# Side-chain substitutions in a minibinder against a bacterial phosphatase-domain protein

The starting design is a 78-residue minibinder that rests two helices against a bacterial tyrosine-specific protein phosphatase domain-containing protein.

Target sequence: MTGWEAISLTELPLGLRGRIFRSPMPFGDFDPQGSALNAFKKQEVSVVVVLVGDEECARKARRDLRALYAQEGFNVIHVPILDFAAPAKVCLDSALTATIEHAQAGRHVAIHCHAGIGRTGMFAACLAKRVLGLSGRQAIEWVRRLIPGAVETTEQEEFVLSD

Starting binder sequence: MSIEELKEDLEIIDIMEEITVAMLNYIREVVEENGSNPYPDDAEKIAKILFEMYLFLRKMKKKLLKELEEAEEEEEEQ

This is the structural model for those sequences.
């Protein structure tokens, strides 16, 4: 995997009718020109899962990203997770279920945090457990093959293992 | 390390992270703009190194933030 693949829109091969992508934050440090937003439109993404809080979006992207997504016609699933951290299980369960339901219905989904590695990797690993039937450890290995460095912290690993 | 030294190191790590990511973006732009890169293996190698540097800086940031938290807790307990 090349270094710039780590900062680009990447498909997660989950085998659902709708495609699911991992992305860096549009207009964030890895995508300062906002080309990821154009890529969402080109890939016909209609659902965006945002794993960062509004303060981090404002600081990194210098705009209200969730308002922008709504203005552009995307459905937004929001689960704010602090950097290096894991979320409340109930909040992530709802977001995981909604993501899978959208994809099963044929809608395309993009998932991002800031870099698309730690928090996004944790979310993607949880998707793989539910969709592909992988164990927690298998899911972490799976996502790290797709996104090197995914699941950055012990807390995030433990969340995936216990999910 | 003192709390002041930890904060200074964290600032440096943040700057290094920003530069590393900016360089990674620049290399991608150069490759995309030119259509063909006379040194394709070099550009790919450099991008890989920069991404590995980013990952390393993330690990260091996590370690220093933990050390800072512990140092601040010790000062409060005095």
């Amino acid at each position: 995997m090349t270094g710039w693949e780590a900062i680009s829109l990447t498909e997660l091969p989950l085998g659902l009718r709708g495609r699911i992508f991992r992305s860096p934050m549009p207009f964030g440090d890895f995508d300062p020109q906002g080309s990821a937003l154009n890529a969402f439109k080109k890939q016909e993404v209609s659902v965006v899962v945002v794993l960062v809080g509004d303060e981090e979006c404002a600081r990194k992207a210098r705009r209200d990203l969730r308002a922008l997504y709504a203005q552009e016609g995307f459905n937004v699933i929001h689960v704010p997770i602090l950097d290096f951290a894991a979320p409340a299980k109930v909040c992530l369960d709802s977001a995981l279920t909604a993501t899978i339901e959208h994809a099963q219905a044929g809608r395309h989904v993009a998932i991002h945090c800031h870099a698309g590695i730690g928090r996004t990797g944790m979310f993607a690993a949880c998707l793989a457990k539910r969709v592909l039937g992988l164990s927690g450890r298998q899911a972490i290995e799976w996502v790290r093959r797709l996104i090197p460095g995914a699941v950055e912290t012990t807390e995030q690993e433990e969340f995936v293992l216990s999910d | 390390m003192s709390i002041e030294e930890l904060k200074e190191d964290l600032e440096i790590i943040d700057i290094m992270e920003e530069i590393t990511v900016a360089m990674l973006n620049y290399i991608r732009e150069v490759v995309e703009e030119n259509g063909s890169n006379p040194y394709p293996d070099d550009a790919e190698k450099i991008a890989k190194i920069l991404f590995e540097m980013y990952l390393f800086l993330r690990k260091m940031k996590k370690k220093l933030l933990k050390e800072l938290e512990e140092a601040e807790e010790e000062e409060e307990e005095q």

All structures and outcomes here are computed predictions, with no measured affinities behind them.

On binder helix 1, Val21 lies against target Asp29 and Phe30, and Asn25 hydrogen-bonds to the Asp29 backbone. Binder Leu24 meets target Gly3 and Ile7, while Ile27 and Arg28 lean on target Trp4.

On helix 2, Phe51 covers target Ala6, Ile117 and Pro148, and Tyr54 touches target Phe30 and Ala115. Binder Arg58 forms salt bridges with target Asp83 and Glu152, and joins Lys61, Lys62 and Leu65 around target Phe84.

Each mutant is made from, and compared with, the best binder so far, called the incumbent.

## 1. Tyr54→Arg and Lys62→Arg

This double mutant ranks worse than the starting design. Arg54 keeps target Phe30 but loses Ala115. Arg62 still lies against target Phe84 and Thr153, without the lysine's hydrogen bond to the Glu152 backbone. Binder Glu44 gains contact with target Trp4. Either loss could matter, but substitutions made together cannot be judged separately.

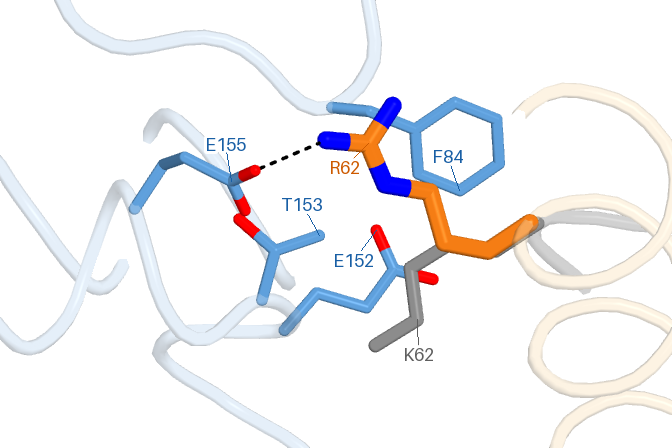
Lys62→Arg near target Phe84, Glu152 and Thr153, with the old side chain gray, the new one orange and target residues blue. Each close-up shows one of several predicted models, with close polar atoms joined by dashes; the description keeps to bonds found in a majority of the models.

## 2. Leu24→Met

Methionine at position 24 is predicted to be tolerated, and the incumbent stays. Leucine touches target Gly3 and Ile7, whereas methionine reaches only Ile7. A hydrophobic side chain against Ile7 may be enough here.

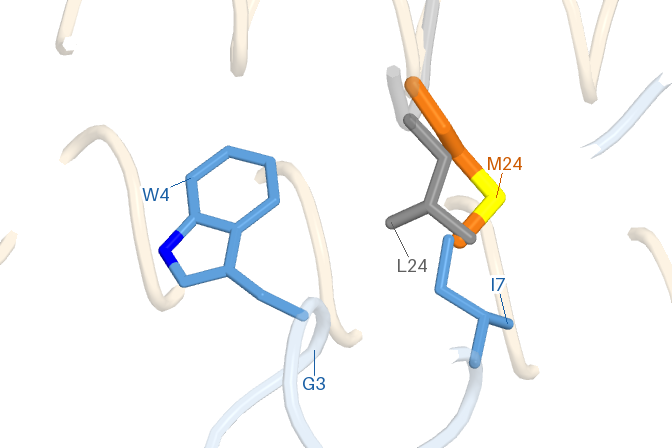
Leu24→Met beside target Gly3, Trp4 and Ile7.

## 3. Leu55→Val

With valine at position 55, the modelled interaction gets weaker. Leucine rests on target Gly149, while the shorter valine only grazes Pro148 and Gly149. A new contact between binder Tyr54 and target Ile117 does not compensate. Glycine has no side chain to extend toward a partner, so the binder probably has to supply the reach.

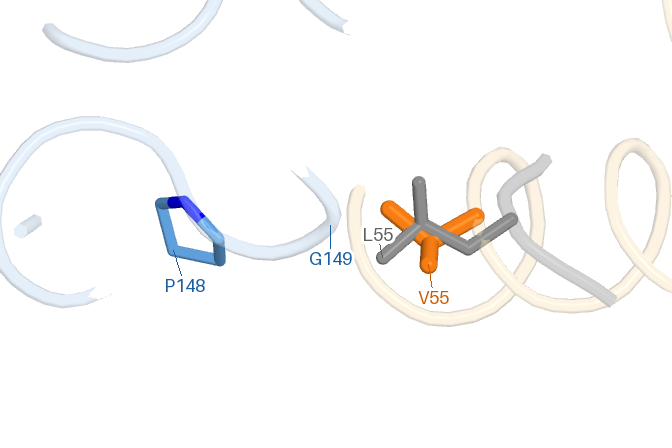
Leu55→Val opposite target Pro148 and Gly149.

## 4. Lys61→Asn

The Asn61 mutant is less likely to bind, by the model. Both residues touch target Phe84, so the contacts do not explain the decline. Asparagine is shorter and generally less favorable in helices, and either property may contribute.

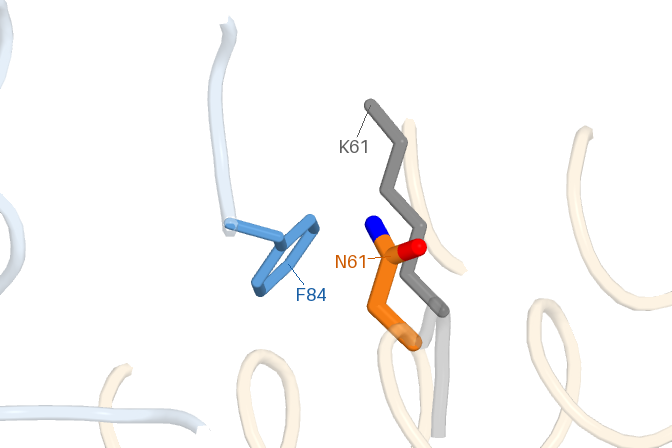
Lys61→Asn next to target Phe84.

## 5. Lys48→His

Replacing Lys48 with histidine leaves the ranking essentially unchanged, and lysine is retained. It only brushes target Gly3, and histidine makes no lasting contact, so there appears to be little to lose at this position.

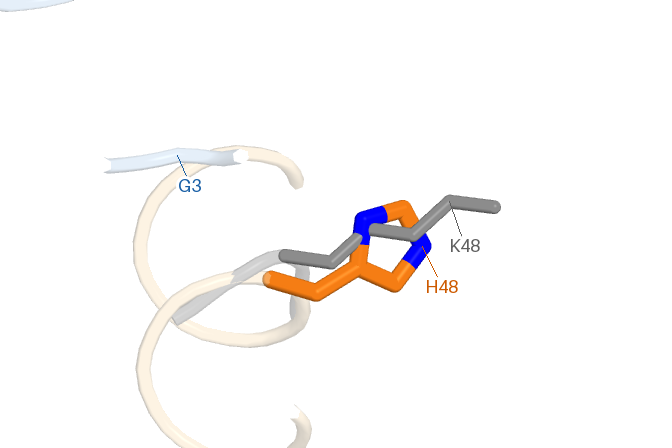
Lys48→His near target Gly3.

## 6. Asn25→Tyr

The Tyr25 mutant ranks level with the incumbent and is not kept. The hydrogen bond to the target's Asp29 backbone gives way to packing against Pro32. Aromatic rings often sit well on proline, and this may offset the lost bond.

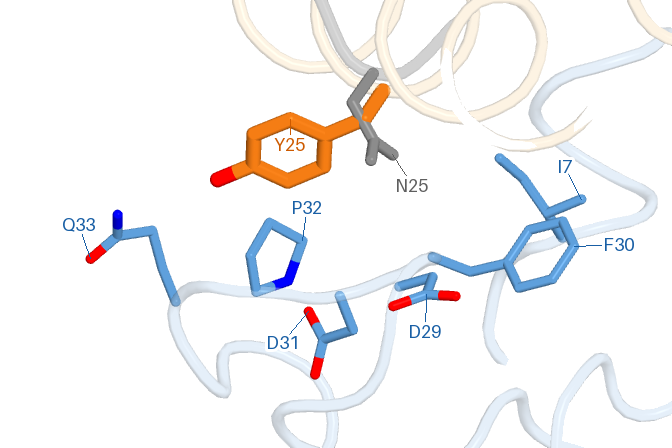
Asn25→Tyr with target Ile7 and the loop from Asp29 to Gln33.

## 7. Val31→Ile

Isoleucine at position 31 makes no appreciable difference to the prediction, so valine stays. The extra carbon turns a glancing contact with target Trp4 into steady packing. Closer contact alone does not guarantee a better rank.

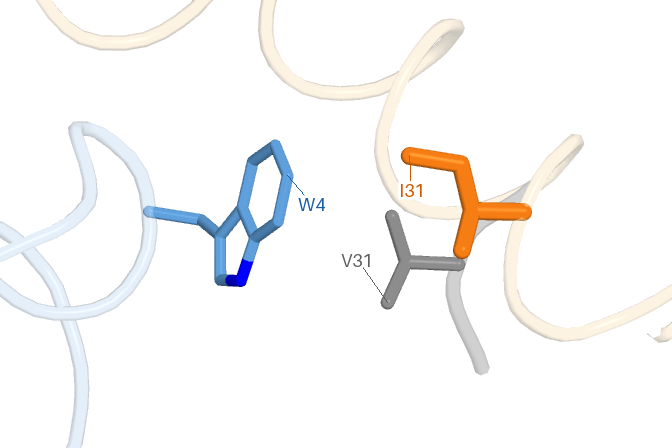
Val31→Ile beside target Trp4.

## 8. Ile27→Met and Val31→Met

The paired methionines are predicted to be tolerated but do not displace the incumbent. Met27 preserves contact with target Trp4, and Met31 meets that ring more fully than valine does. Elsewhere, binder Tyr54 gains target Ile117, and binder Leu55 gains target Pro148. The cost of ordering flexible side chains may cancel the added packing.

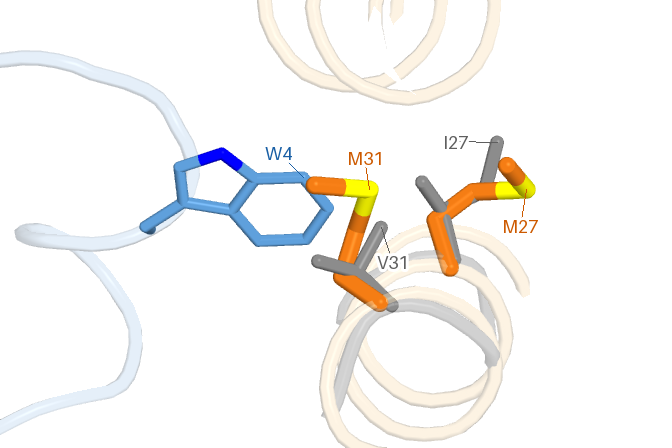
Ile27→Met and Val31→Met around target Trp4.

## 9. Tyr54→Met

Methionine in place of Tyr54 is predicted to be severely damaging. It keeps target Phe30 and exchanges Ala115 for Ala6 and Ile117. Changes also spread: binder Val21 and Asn25 lose their contacts with target Asp29, and binder Phe51 loses target Ile117. Binder Asn25, Ala47 and Arg58 pick up target Ile7, Gly3 and Ala115, respectively.

The rigid ring plausibly helps seat both helices. That reading also fits the first mutant, which lacks the ring and ranks worse.

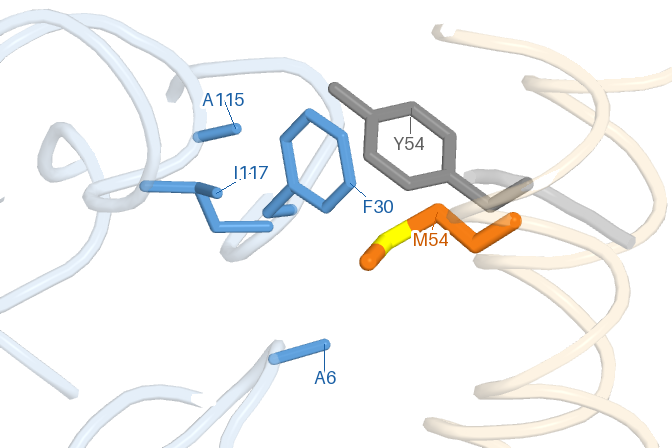
Tyr54→Met among target Ala6, Phe30, Ala115 and Ile117.

## 10. Arg58→Ala and Lys62→Arg

This combination ranks far worse. The mutant cannot be placed reliably on the target, so its contacts are unknown. Alanine has neither the charge to pair with target Asp83 and Glu152 nor the long stem that arginine lays against Phe84. Losing Arg58 is a likely cause, although Lys62→Arg, also present in the first mutant, may share the blame.

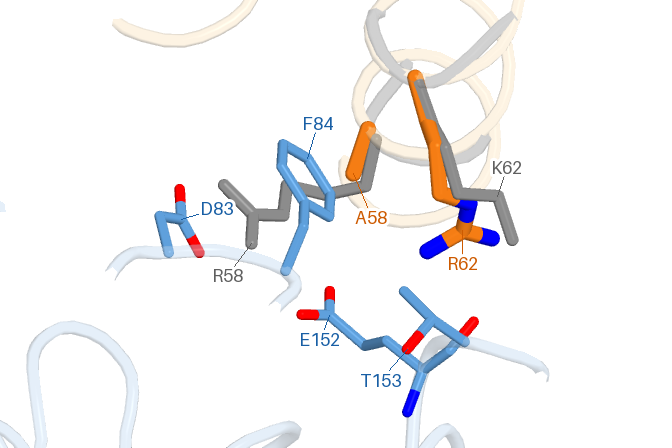
Arg58→Ala and Lys62→Arg superimposed on the incumbent's pose, with target Asp83, Phe84, Glu152 and Thr153.

## 11. Lys62→Tyr

Tyrosine at position 62 is predicted to be advantageous, and this mutant becomes the incumbent. It keeps target Phe84 and Thr153, gives up the hydrogen bond to the Glu152 backbone, and both touches and hydrogen-bonds to Glu155. Binder Lys66 also gains a salt bridge to that glutamate. The ring probably offers Phe84 a broader nonpolar surface than lysine does, while presenting a hydroxyl to polar neighbors.

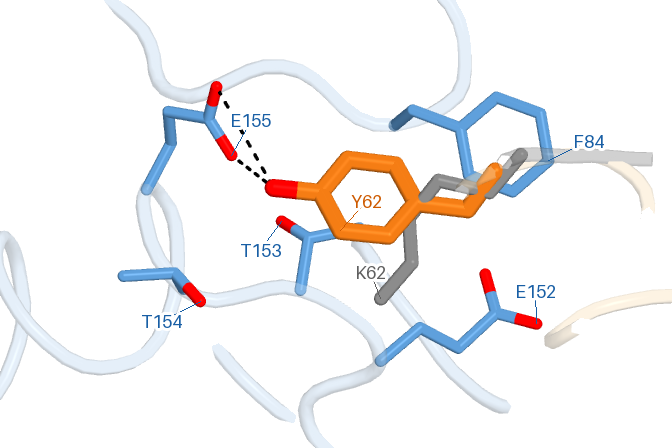
Lys62→Tyr with target Phe84 and Glu152 through Glu155.

## 12. Lys61→Glu

In the Tyr62 background, Glu61 ranks about the same as lysine and is not adopted. Contact with target Phe84 survives the charge reversal. Given the asparagine result, length or helix preference seems to matter more here than positive charge.

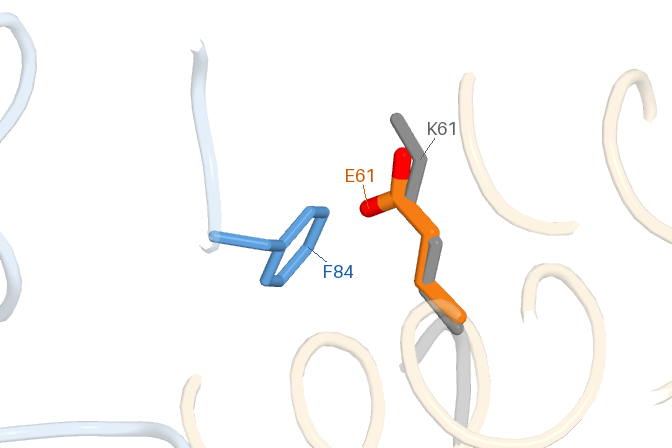
Lys61→Glu beside target Phe84.

## 13. Arg28→His and Ala47→Gln

Together these substitutions are predicted to be neutral, and neither is carried forward. In the incumbent, Arg28 lies on target Trp4 and hydrogen-bonds to the Phe30 backbone; His28 instead bonds to target Glu5 and touches Ile7. Gln47 gives up alanine's contact with target Trp4 and merely skims Glu5.

Binder Phe51 gains target Trp4 as binder Ile27 loses it, and binder Leu24 leaves target Gly3 and Ile7. This region seems to accept more than one arrangement.

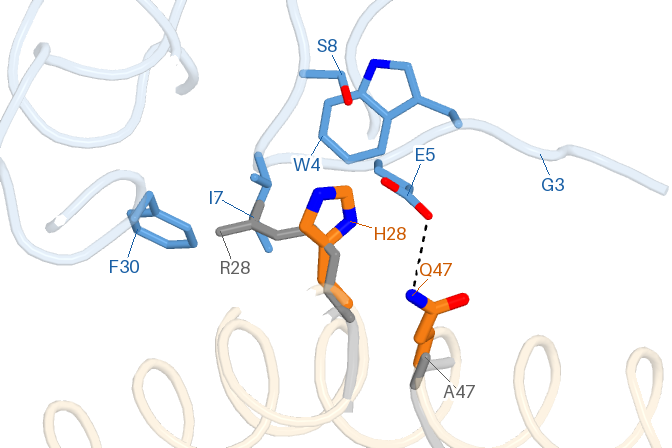
Arg28→His and Ala47→Gln near target Trp4, Glu5, Ile7 and Phe30.

## 14. Val21→Ile and Asn25→Val

With Ile21 and Val25, the modelled interaction gets stronger, and both join Tyr62 in the incumbent. Ile21 retains target Asp29 and Phe30. Val25 trades the Asp29 backbone hydrogen bond for packing against target Phe30 and Pro32. Binder Arg28 adds hydrogen bonds to target Ser8 and the Ile7 backbone, and binder Glu44 reaches target Trp4.

Aliphatic side chains may suit the nonpolar face of this target loop, but neither substitution is tested alone, so the credit belongs to the pair.

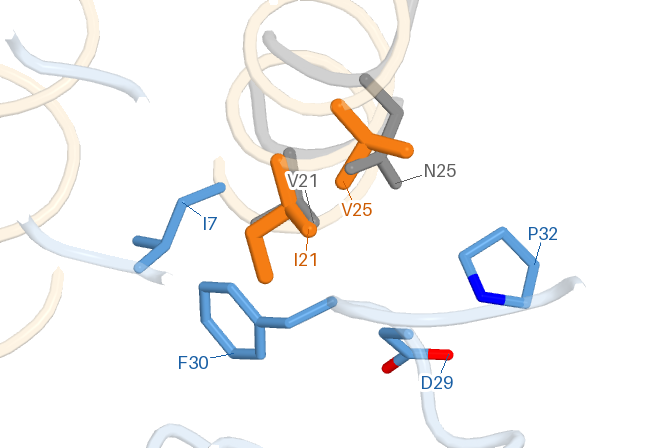
Val21→Ile and Asn25→Val facing target Ile7, Asp29, Phe30 and Pro32.

## 15. Gly35→Pro

The Pro35 mutant is about as likely to bind as the incumbent, by the model, and glycine stays. Neither residue makes a persistent target contact from this binder loop, which apparently accommodates proline's restricted backbone.

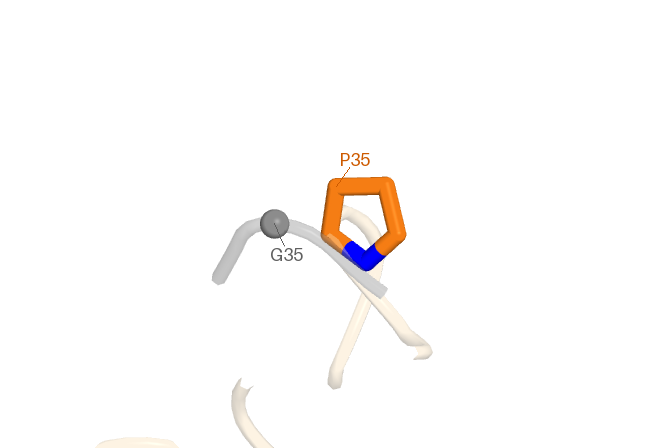
Gly35→Pro, with the earlier binder superimposed on the new pose and no target residue near enough to draw.

## 16. Lys61→Glu

Repeated alongside Ile21 and Val25, Lys61→Glu again leaves the ranking about level, and lysine is retained. Either side chain rests on target Phe84, supporting the inference that charge matters little at this position.

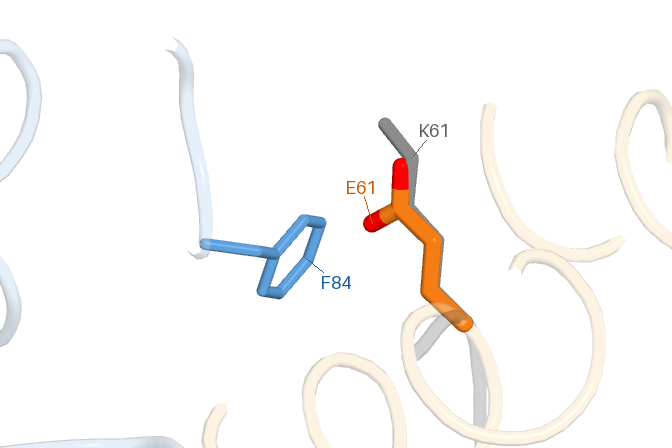
Lys61→Glu against target Phe84.

## The final design and what the target favors

The best design is mutant 14, which carries Val21→Ile, Asn25→Val and Lys62→Tyr. It ranks far better than the starting design, and its interface is predicted with confidence.

Final binder sequence: MSIEELKEDLEIIDIMEEITIAMLVYIREVVEENGSNPYPDDAEKIAKILFEMYLFLRKMKYKLLKELEEAEEEEEEQ

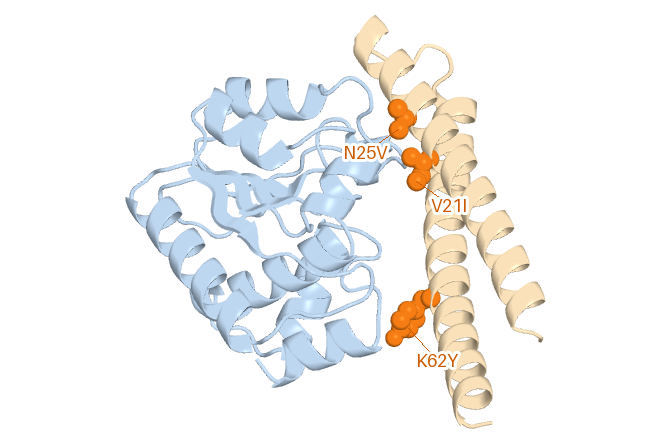
The final complex, with the target pale blue, the binder pale orange and side chains that differ from the start as orange spheres.

On binder helix 2, the predictions favor arginine at 58 to pair with target Asp83 and Glu152, tyrosine at 54 against target Phe30, and leucine's reach at 55. Binder Phe51 covers a hydrophobic patch, though it is never varied. Tyrosine is preferred at 62, where it meets target Phe84 and Thr153. Its hydrogen bond to target Glu155 and the salt bridge from binder Lys66 are absent from the final model, so packing looks the more dependable feature.

On helix 1, the predictions favor isoleucine at 21 together with valine at 25, facing the target loop around Phe30. Positions 24, 27, 28 and 31 cover the target's Trp4 and Ile7 region and accept the alternatives tried without gain.

The predictions argue against replacing the ring at 54 with a flexible chain, shortening 55 to valine, placing asparagine at 61, where lysine or glutamate serves, and combining alanine at 58 with arginine at 62.